# Designing a minibinder for an Acinetobacter Imm33-like protein

The target is an Imm33-like domain-containing protein from Acinetobacter, possibly a single domain of it. Its site combines a largely hydrophobic patch of helix and loop with an exposed strand and several acidic side chains.

Target sequence: MVAVALDSLGKIPITGIRNILEEGENISWFFYCGEFSEDDDFFKPMHISHLENYLPEVIPYLALEEGFRFVIDKQGYEDVWKEE

Starting binder, 66 residues: QSLRYKSQGPVTVEELRDIWVHSLKTEFDVNDPLTKEYIAKLKKAKSKKELRSLAYEFMMKVMARQ

Predicted structure:
């Protein structure tokens, strides 16, 4: 399971955050487009098998370990780092 | 290993290669022929586009095994 801000799809940039899983959690990856929102309904759960249909641009980054973040756009910008 | 601890602007080809090679070695079974194949391909890649395509292919194959 991953979390996707479905209403944000189509905006730029695309941001991914892989949180460190804590006890009782089953979602580590969070993806959103454009600006982040703190709304409780901003992120929706999605099975990773569906991600190709909604946001294929993030699939390469699924290989990254917990703690990683990335920001990409459609013009070749790409930043990848691991949060401490 | 060269880990980036903070956003520093655009990542270089060398940094990106190192990041993905490291992740494949730590998050996947290094004895699996699929993992070995993609580590070798990533080490030879010369562009960010090539690295992304390889990481995409790897993850699609991993997900198809489930």
């Amino acid at each position: 399971m991953v979390a996707v801000a479905l209403d944000s799809l189509g905006k730029i940039p695309i941001t991914g955050i892989r949180n460190i899983l804590e006890e009782g959690e089953n979602i580590s990856w969070f993806f959103y487009c454009g600006e982040f929102s703190e709304d409780d309904d901003f992120f929706k759960p999605m099975h990773i098998s569906h991600l190709e249909n909604y946001l294929p641009e993030v699939i390469p980054y699924l290989a990254l370990e917990e703690g990683f973040r990335f920001v990409i756009d459609k013009q070749g910008y790409e930043d990848v780092w691991k949060e401490e | 290993q060269s880990l980036r601890y903070k956003s520093q602007g655009p990542v270089t080809v060398e940094e990106l290669r190192d990041i993905w090679v490291h992740s494949l070695k730590t998050e996947f079974d290094v004895n699996d022929p699929l993992t070995k194949e993609y580590i070798a391909k990533l080490k030879k890649a010369k562009s960010k586009k090539e690295l992304r395509s390889l990481a995409y292919e790897f993850m699609m194959k991993v997900m198809a095994r489930q």

All structures and binding changes here are a computational model's predictions, not laboratory observations. Each variant is made from the current lead, the best design so far, and compared with it. Target residues are always identified as such; the rest are the binder's.

## 1. p.Ser23Asp, p.Lys48Met and p.Tyr56Gly

Ser23 in helix 1 rests on target Leu64; in helix 3, Lys48 grazes target Glu78 and Tyr56 covers target Ile59 and Pro60. What happens when all three change?

The variant scores far below the starting design. Met48 meets target Glu78, but Asp23 brings negative charge near target Glu65, and Gly56 keeps little of tyrosine's contact. Repulsion and lost packing may both contribute.

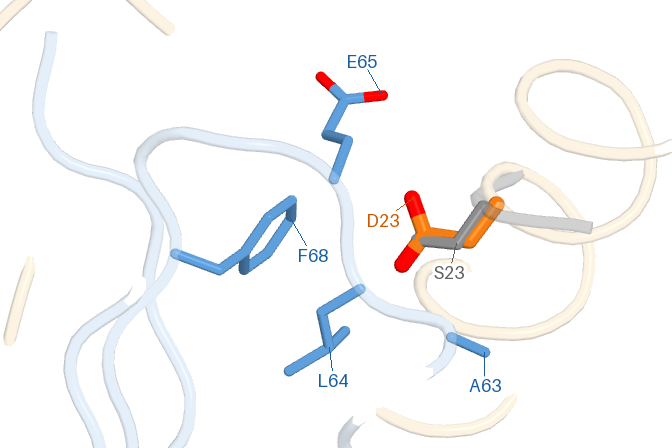
p.Ser23Asp near target Ala63, Leu64 and Glu65, with the old side chain gray, the new orange and target residues blue. Each close-up shows one of several predicted models, with close polar atoms joined by dashes; the description keeps to bonds found in a majority of the models.

## 2. p.Trp20Phe

Trp20 in helix 1 lies against target Pro60 and Tyr61, hydrogen-bonding to the proline's backbone. How does a smaller ring fare?

It is predicted to stabilize the complex, and this variant becomes the current lead. Phe20 forfeits the hydrogen bond but keeps both neighbors and adds target Leu64, while Ser23 bonds to the backbone of target Glu65. The compact ring probably fits this patch better.

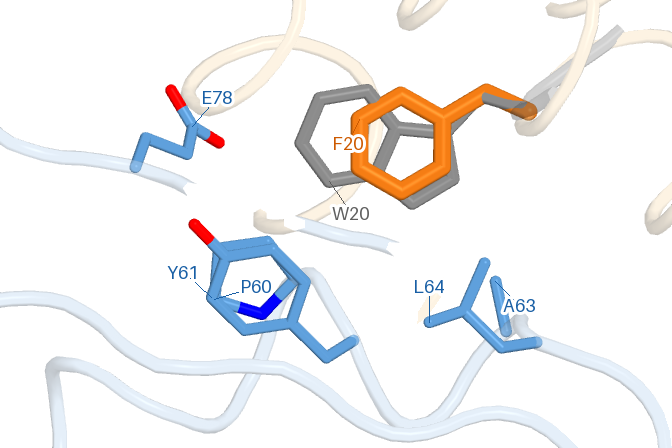
p.Trp20Phe beside target Pro60, Tyr61 and Leu64.

## 3. p.Phe20Ile and p.Arg52Gly

Phe20 touches target Pro60, Tyr61 and Leu64. Arg52 in helix 3 contacts target Pro60 and forms a salt bridge with target Glu78. What do isoleucine and glycine do here?

They are predicted to be strongly deleterious. The binder cannot be placed reliably, so its contacts are unknown; removing both a ring and a salt bridge is a plausible cause.

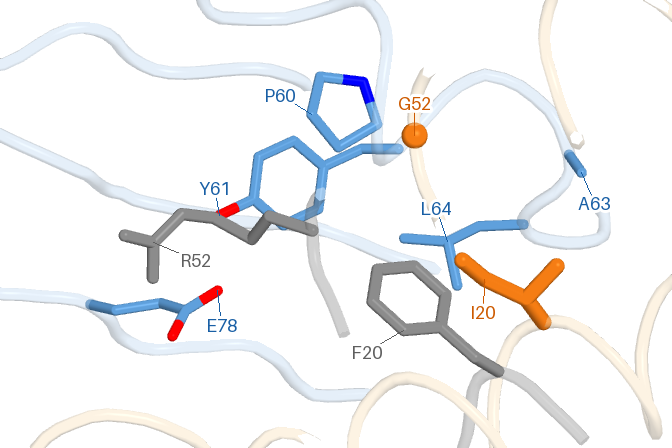
p.Phe20Ile and p.Arg52Gly with target Pro60, Tyr61 and Glu78.

## 4. p.Ala55Phe

Ala55 in helix 3 sits against target Pro60. What follows from adding a ring?

The mutation is expected to hurt badly. Phe55 touches target Pro60 and Ala63, but Phe20 loses that proline, and Met60 and Met63 lose target Ile59. The rigid ring seems to pry its neighbors away.

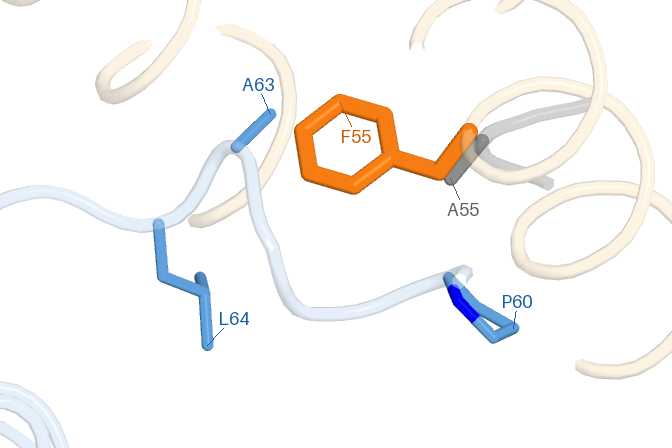
p.Ala55Phe near target Pro60, Ala63 and Leu64.

## 5. p.Tyr5Glu

Tyr5, in the N-terminal loop, leans on target Glu84. Does an acidic replacement matter?

It is predicted to be neutral and is not kept. Glu5 only brushes target Trp81, Lys82 and Glu83. Gly9 loses a backbone hydrogen bond, while Val11 and Leu16 gain packing on the target strand, perhaps in compensation.

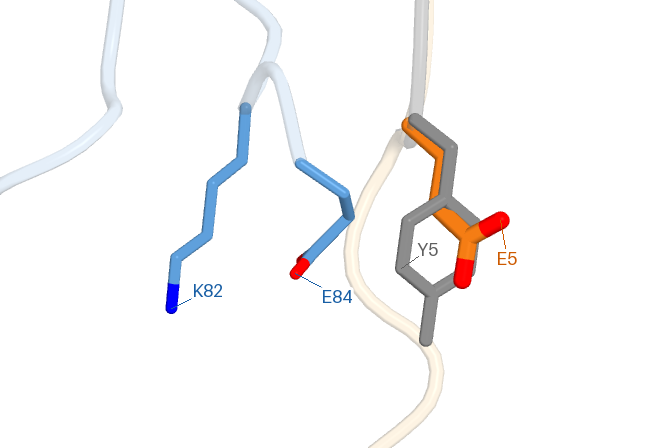
p.Tyr5Glu with target Lys82 and Glu84.

## 6. p.Ser7Trp, p.Val11Glu and p.Met59Ile

In the same loop, Ser7 hydrogen-bonds to target Asp79 and touches target Trp81, and Val11 pairs backbones with target Glu78. Met59 in helix 3 contacts target Leu62 and Ala63. How do their replacements compare?

The variant is far inferior by the score. Binder Ile59 keeps methionine's partners and adds target Ile59, but Trp7 meets target Asp79 without the hydrogen bond, and Glu11 has no lasting contact. Disrupted pairing along the acidic strand is a likely explanation.

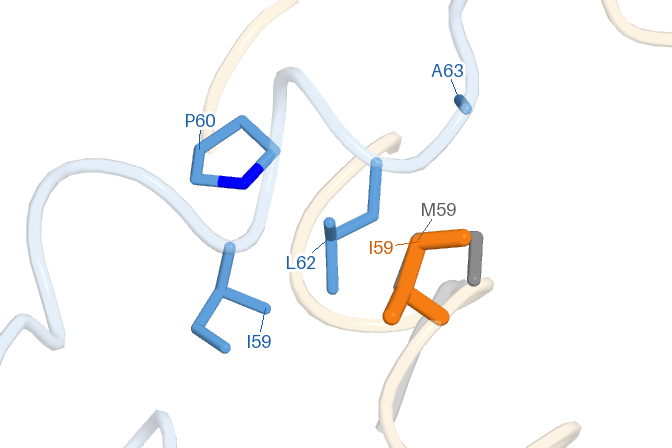
p.Met59Ile facing target Ile59, Leu62 and Ala63.

## 7. p.Ser23Ile and p.Met60Gln

Ser23 touches target Leu64 and bonds to the backbone of target Glu65; Met60 in helix 3 contacts target Glu52 and Ile59. What if the first turns nonpolar and the second polar?

The pair is predicted to destabilize the complex greatly. Ile23 spreads over target Ala63, Leu64 and Glu65, while Phe20 loses packing. Gln60 hydrogen-bonds to target Glu52 but leaves target Ile59. Crowding at 23, lost hydrophobic contact at 60, or both could be responsible.

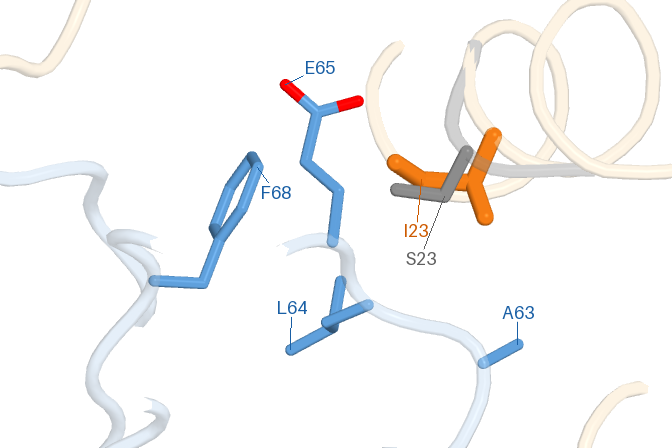
p.Ser23Ile beside target Ala63, Leu64 and Glu65.

## 8. p.Ser23Ala and p.Ala55Met

Ser23 still meets target Leu64 and Glu65, and Ala55 target Pro60. What comes of trimming one and lengthening the other?

This variant scores above the current lead and replaces it. Ala23 nestles against target Ala63 and Leu64, Met55 stays on target Pro60, and Tyr56 gains target Pro56. Snugger nonpolar packing may outweigh lost polar contacts, including Glu27's salt bridge with target Arg18, though neither mutation is tested alone.

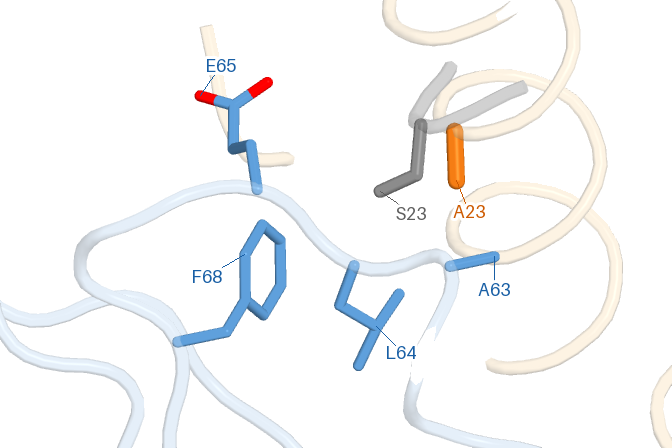
p.Ser23Ala near target Ala63, Leu64 and Glu65.

## 9. p.Tyr5Phe, p.Pro10Asn and p.Glu27Met

Loop residues Tyr5 and Pro10 touch target Glu84 and Tyr77 respectively, and Glu27 in helix 1 lies against target Glu65. How does this trio of mutations fare?

It is predicted to be beneficial, and all three enter the current lead. Phe5 contacts target Phe68 and pairs backbones with target Lys82. Asn10 keeps target Tyr77 and hydrogen-bonds to the backbone of target Glu78. Met27 touches target Glu65 without charge repulsion. Any of these could contribute.

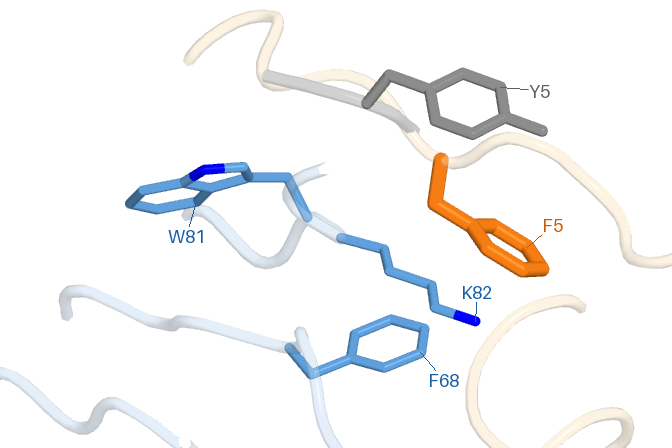
p.Tyr5Phe with target Phe68, Trp81 and Lys82, the old binder overlaid on the new pose.

## 10. p.Leu16Lys, p.Phe20Tyr and p.Met55Val

Leu16 in helix 1 rests on target Glu78, Phe20 on target Tyr61, and Met55 on target Pro60. What is the effect of adding a charge, a hydroxyl and a branch?

Together they are expected to hurt severely. Lys16 forms a salt bridge with target Glu78 as Arg52 loses its own. Tyr20 shifts to target Pro60 and Leu64, Val55 keeps that proline, and Phe5 loses its backbone pairing. The new bridge may merely displace the old one.

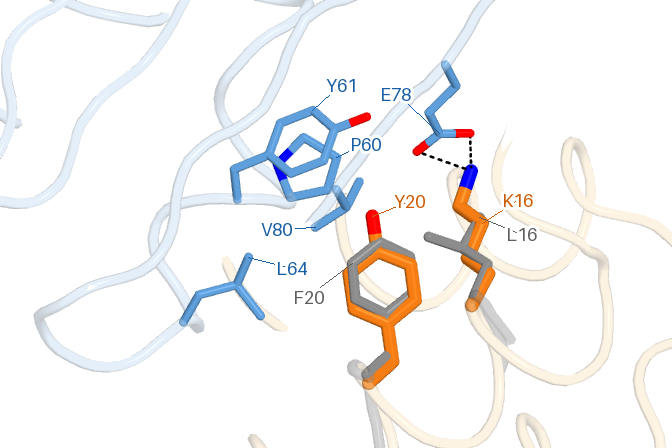
p.Phe20Tyr and p.Leu16Lys with target Pro60, Leu64 and Glu78.

## 11. p.Ile19Leu

Ile19 in helix 1 contacts target Val80. Does moving its branch make a difference?

The variant scores about level with the current lead, which stays. Leu19 keeps target Val80 and reaches target Phe68 as Phe5 loses it, apparently an even trade.

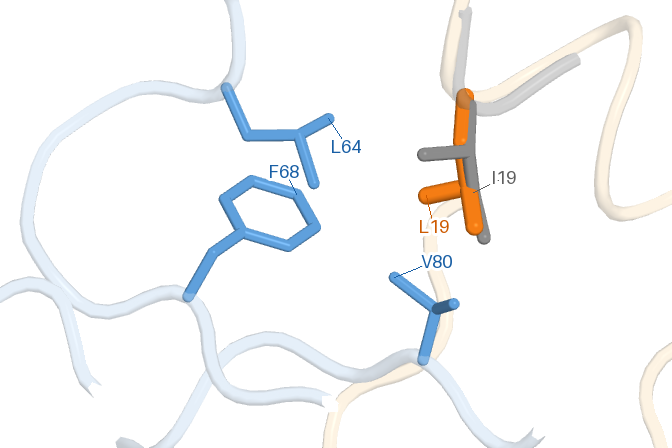
p.Ile19Leu among target Leu64, Phe68 and Val80.

## 12. p.His22Leu and p.Met59Val

His22 in helix 1 hydrogen-bonds to target Glu65 and touches target Phe68; Met59 covers target Leu62 and Ala63. How do two aliphatic replacements perform?

They are predicted to be neutral and are not carried forward. Leu22 makes no persistent contact, and Val59 touches target Ile59 and Leu62. His22 may be dispensable, or Arg4's new salt bridge with target Asp79 may offset its loss.

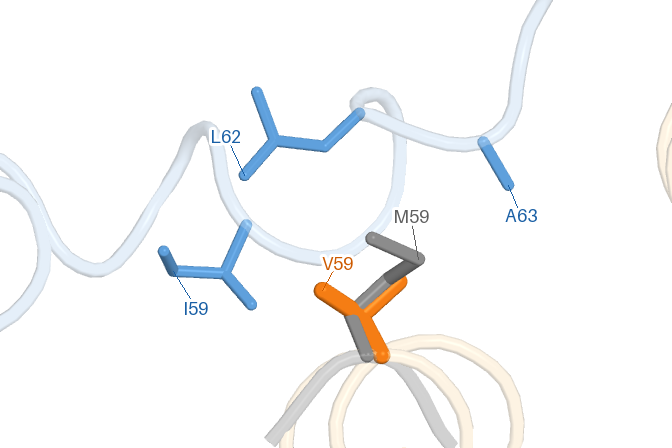
p.Met59Val beside target Ile59, Leu62 and Ala63.

## 13. p.Phe20Ile, p.Met55Leu and p.Tyr56Arg

Phe20 meets target Tyr61, and Met55 target Pro60. Tyr56 spans target Pro56, Ile59 and Pro60 and hydrogen-bonds to target Glu52. What happens on replacing all three?

By the score, the result is much inferior. Arg56 forms a salt bridge with target Glu52 but loses target Pro56, Leu55 keeps target Pro60, and Ile20 finds no stable partner. The charge pair probably cannot make up for lost aromatic packing.

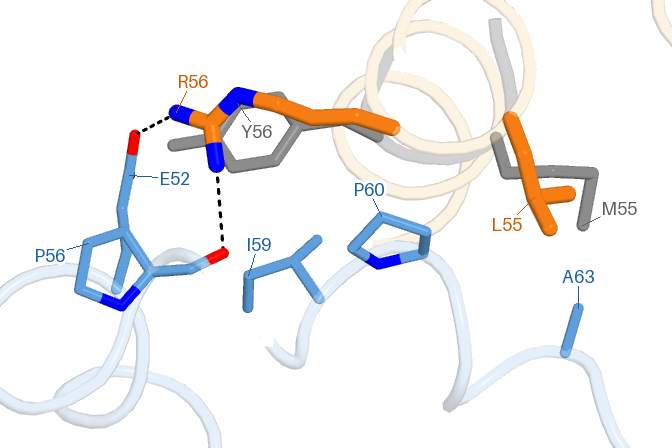
p.Tyr56Arg and p.Met55Leu with target Glu52, Ile59 and Pro60.

## 14. p.Ala23Ile and p.Met60Trp

Ala23 touches target Ala63 and Leu64, and Met60 target Ile59. How do larger side chains compare?

They are predicted to destabilize the complex sharply. Ile23 adds target Glu65 and Phe68, but His22 and Phe5 lose their hydrogen bonds, and Trp60 trades target Ile59 for target Glu52. The extra bulk may shift the binder on its site.

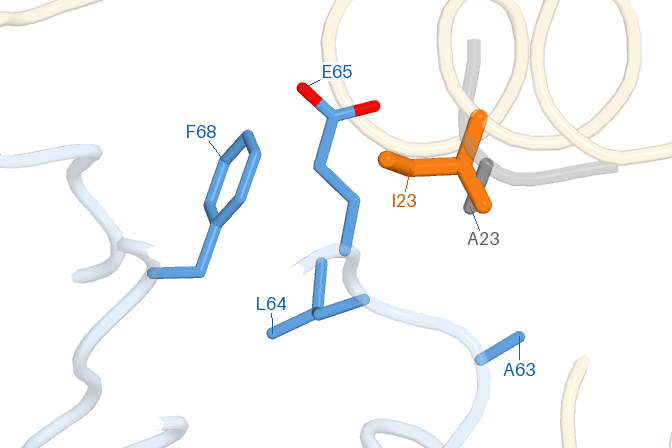
p.Ala23Ile near target Leu64, Glu65 and Phe68.

## 15. p.Ala23Val and p.Met55Trp

With Ala23 against target Ala63 and Leu64, and Met55 on target Pro60, what do valine and tryptophan bring?

The variant scores far below the current lead. No dependable binding arrangement emerges, so contacts cannot explain this, although crowding would agree with earlier results at both positions.

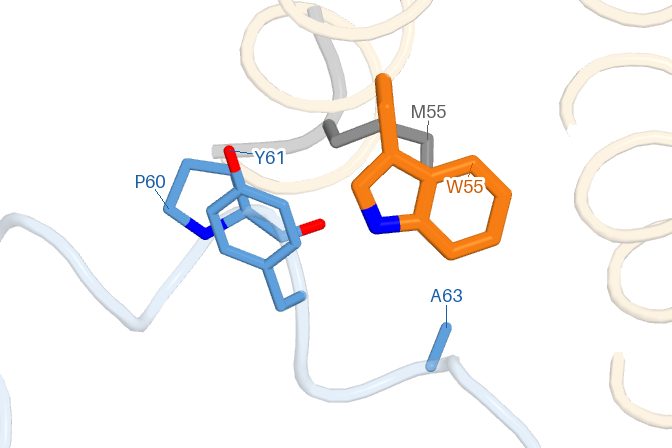
p.Met55Trp with target Pro60, Tyr61 and Ala63.

## 16. p.Met27Gln

Met27 lies on target Glu65. What changes with a polar, uncharged side chain?

Glutamine is expected neither to help nor to hurt, and Met27 stays. Gln27 keeps the same contact, suggesting that methionine itself is not required.

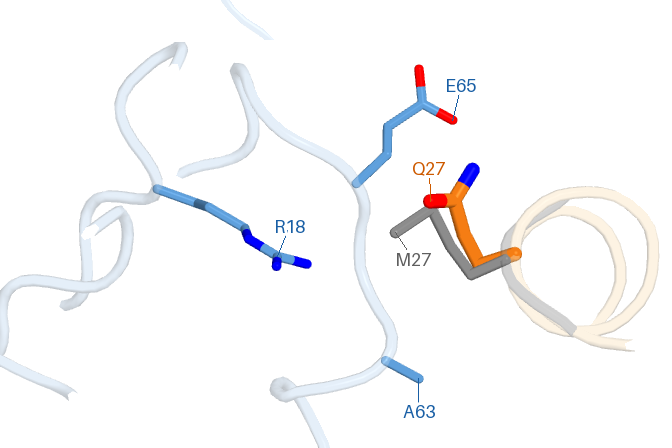
p.Met27Gln near target Arg18, Ala63 and Glu65.

## The final design and what the target wants

Variant 9 is the overall best and scores far above the start, with a confidently predicted interface. It carries p.Tyr5Phe, p.Pro10Asn, p.Trp20Phe, p.Ser23Ala, p.Glu27Met and p.Ala55Met.

Final sequence: QSLRFKSQGNVTVEELRDIFVHALKTMFDVNDPLTKEYIAKLKKAKSKKELRSLMYEFMMKVMARQ

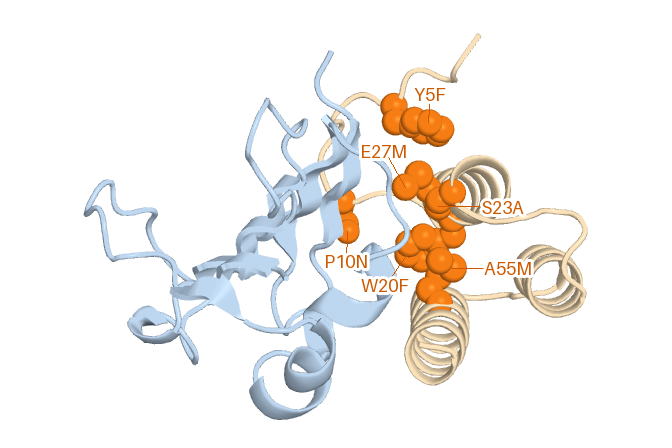
The final complex, with the target pale blue, the binder pale orange and side chains that differ from the start as orange spheres.

The predictions favor close hydrophobic packing over target Ile59 to Leu64. Phenylalanine suits position 20, the only gain traced to a single mutation. Combined mutations point to a small residue at 23, flexible methionine at 55, tyrosine at 56 and methionine at 60.

Along target Tyr77 to Lys82, they favor a loop that hydrogen-bonds through Phe5, Ser7, Asn10 and Val11, with Arg52 pairing with target Glu78. Positions 19, 22 and 59 appear more tolerant, and 27 accepts either uncharged residue tried.

The predictions discourage acidic residues near target Glu65, branched side chains at 23, aromatic rings at 55, and removal of the rings at 20 and 56. A new contact appears to be worth little when it displaces those around it.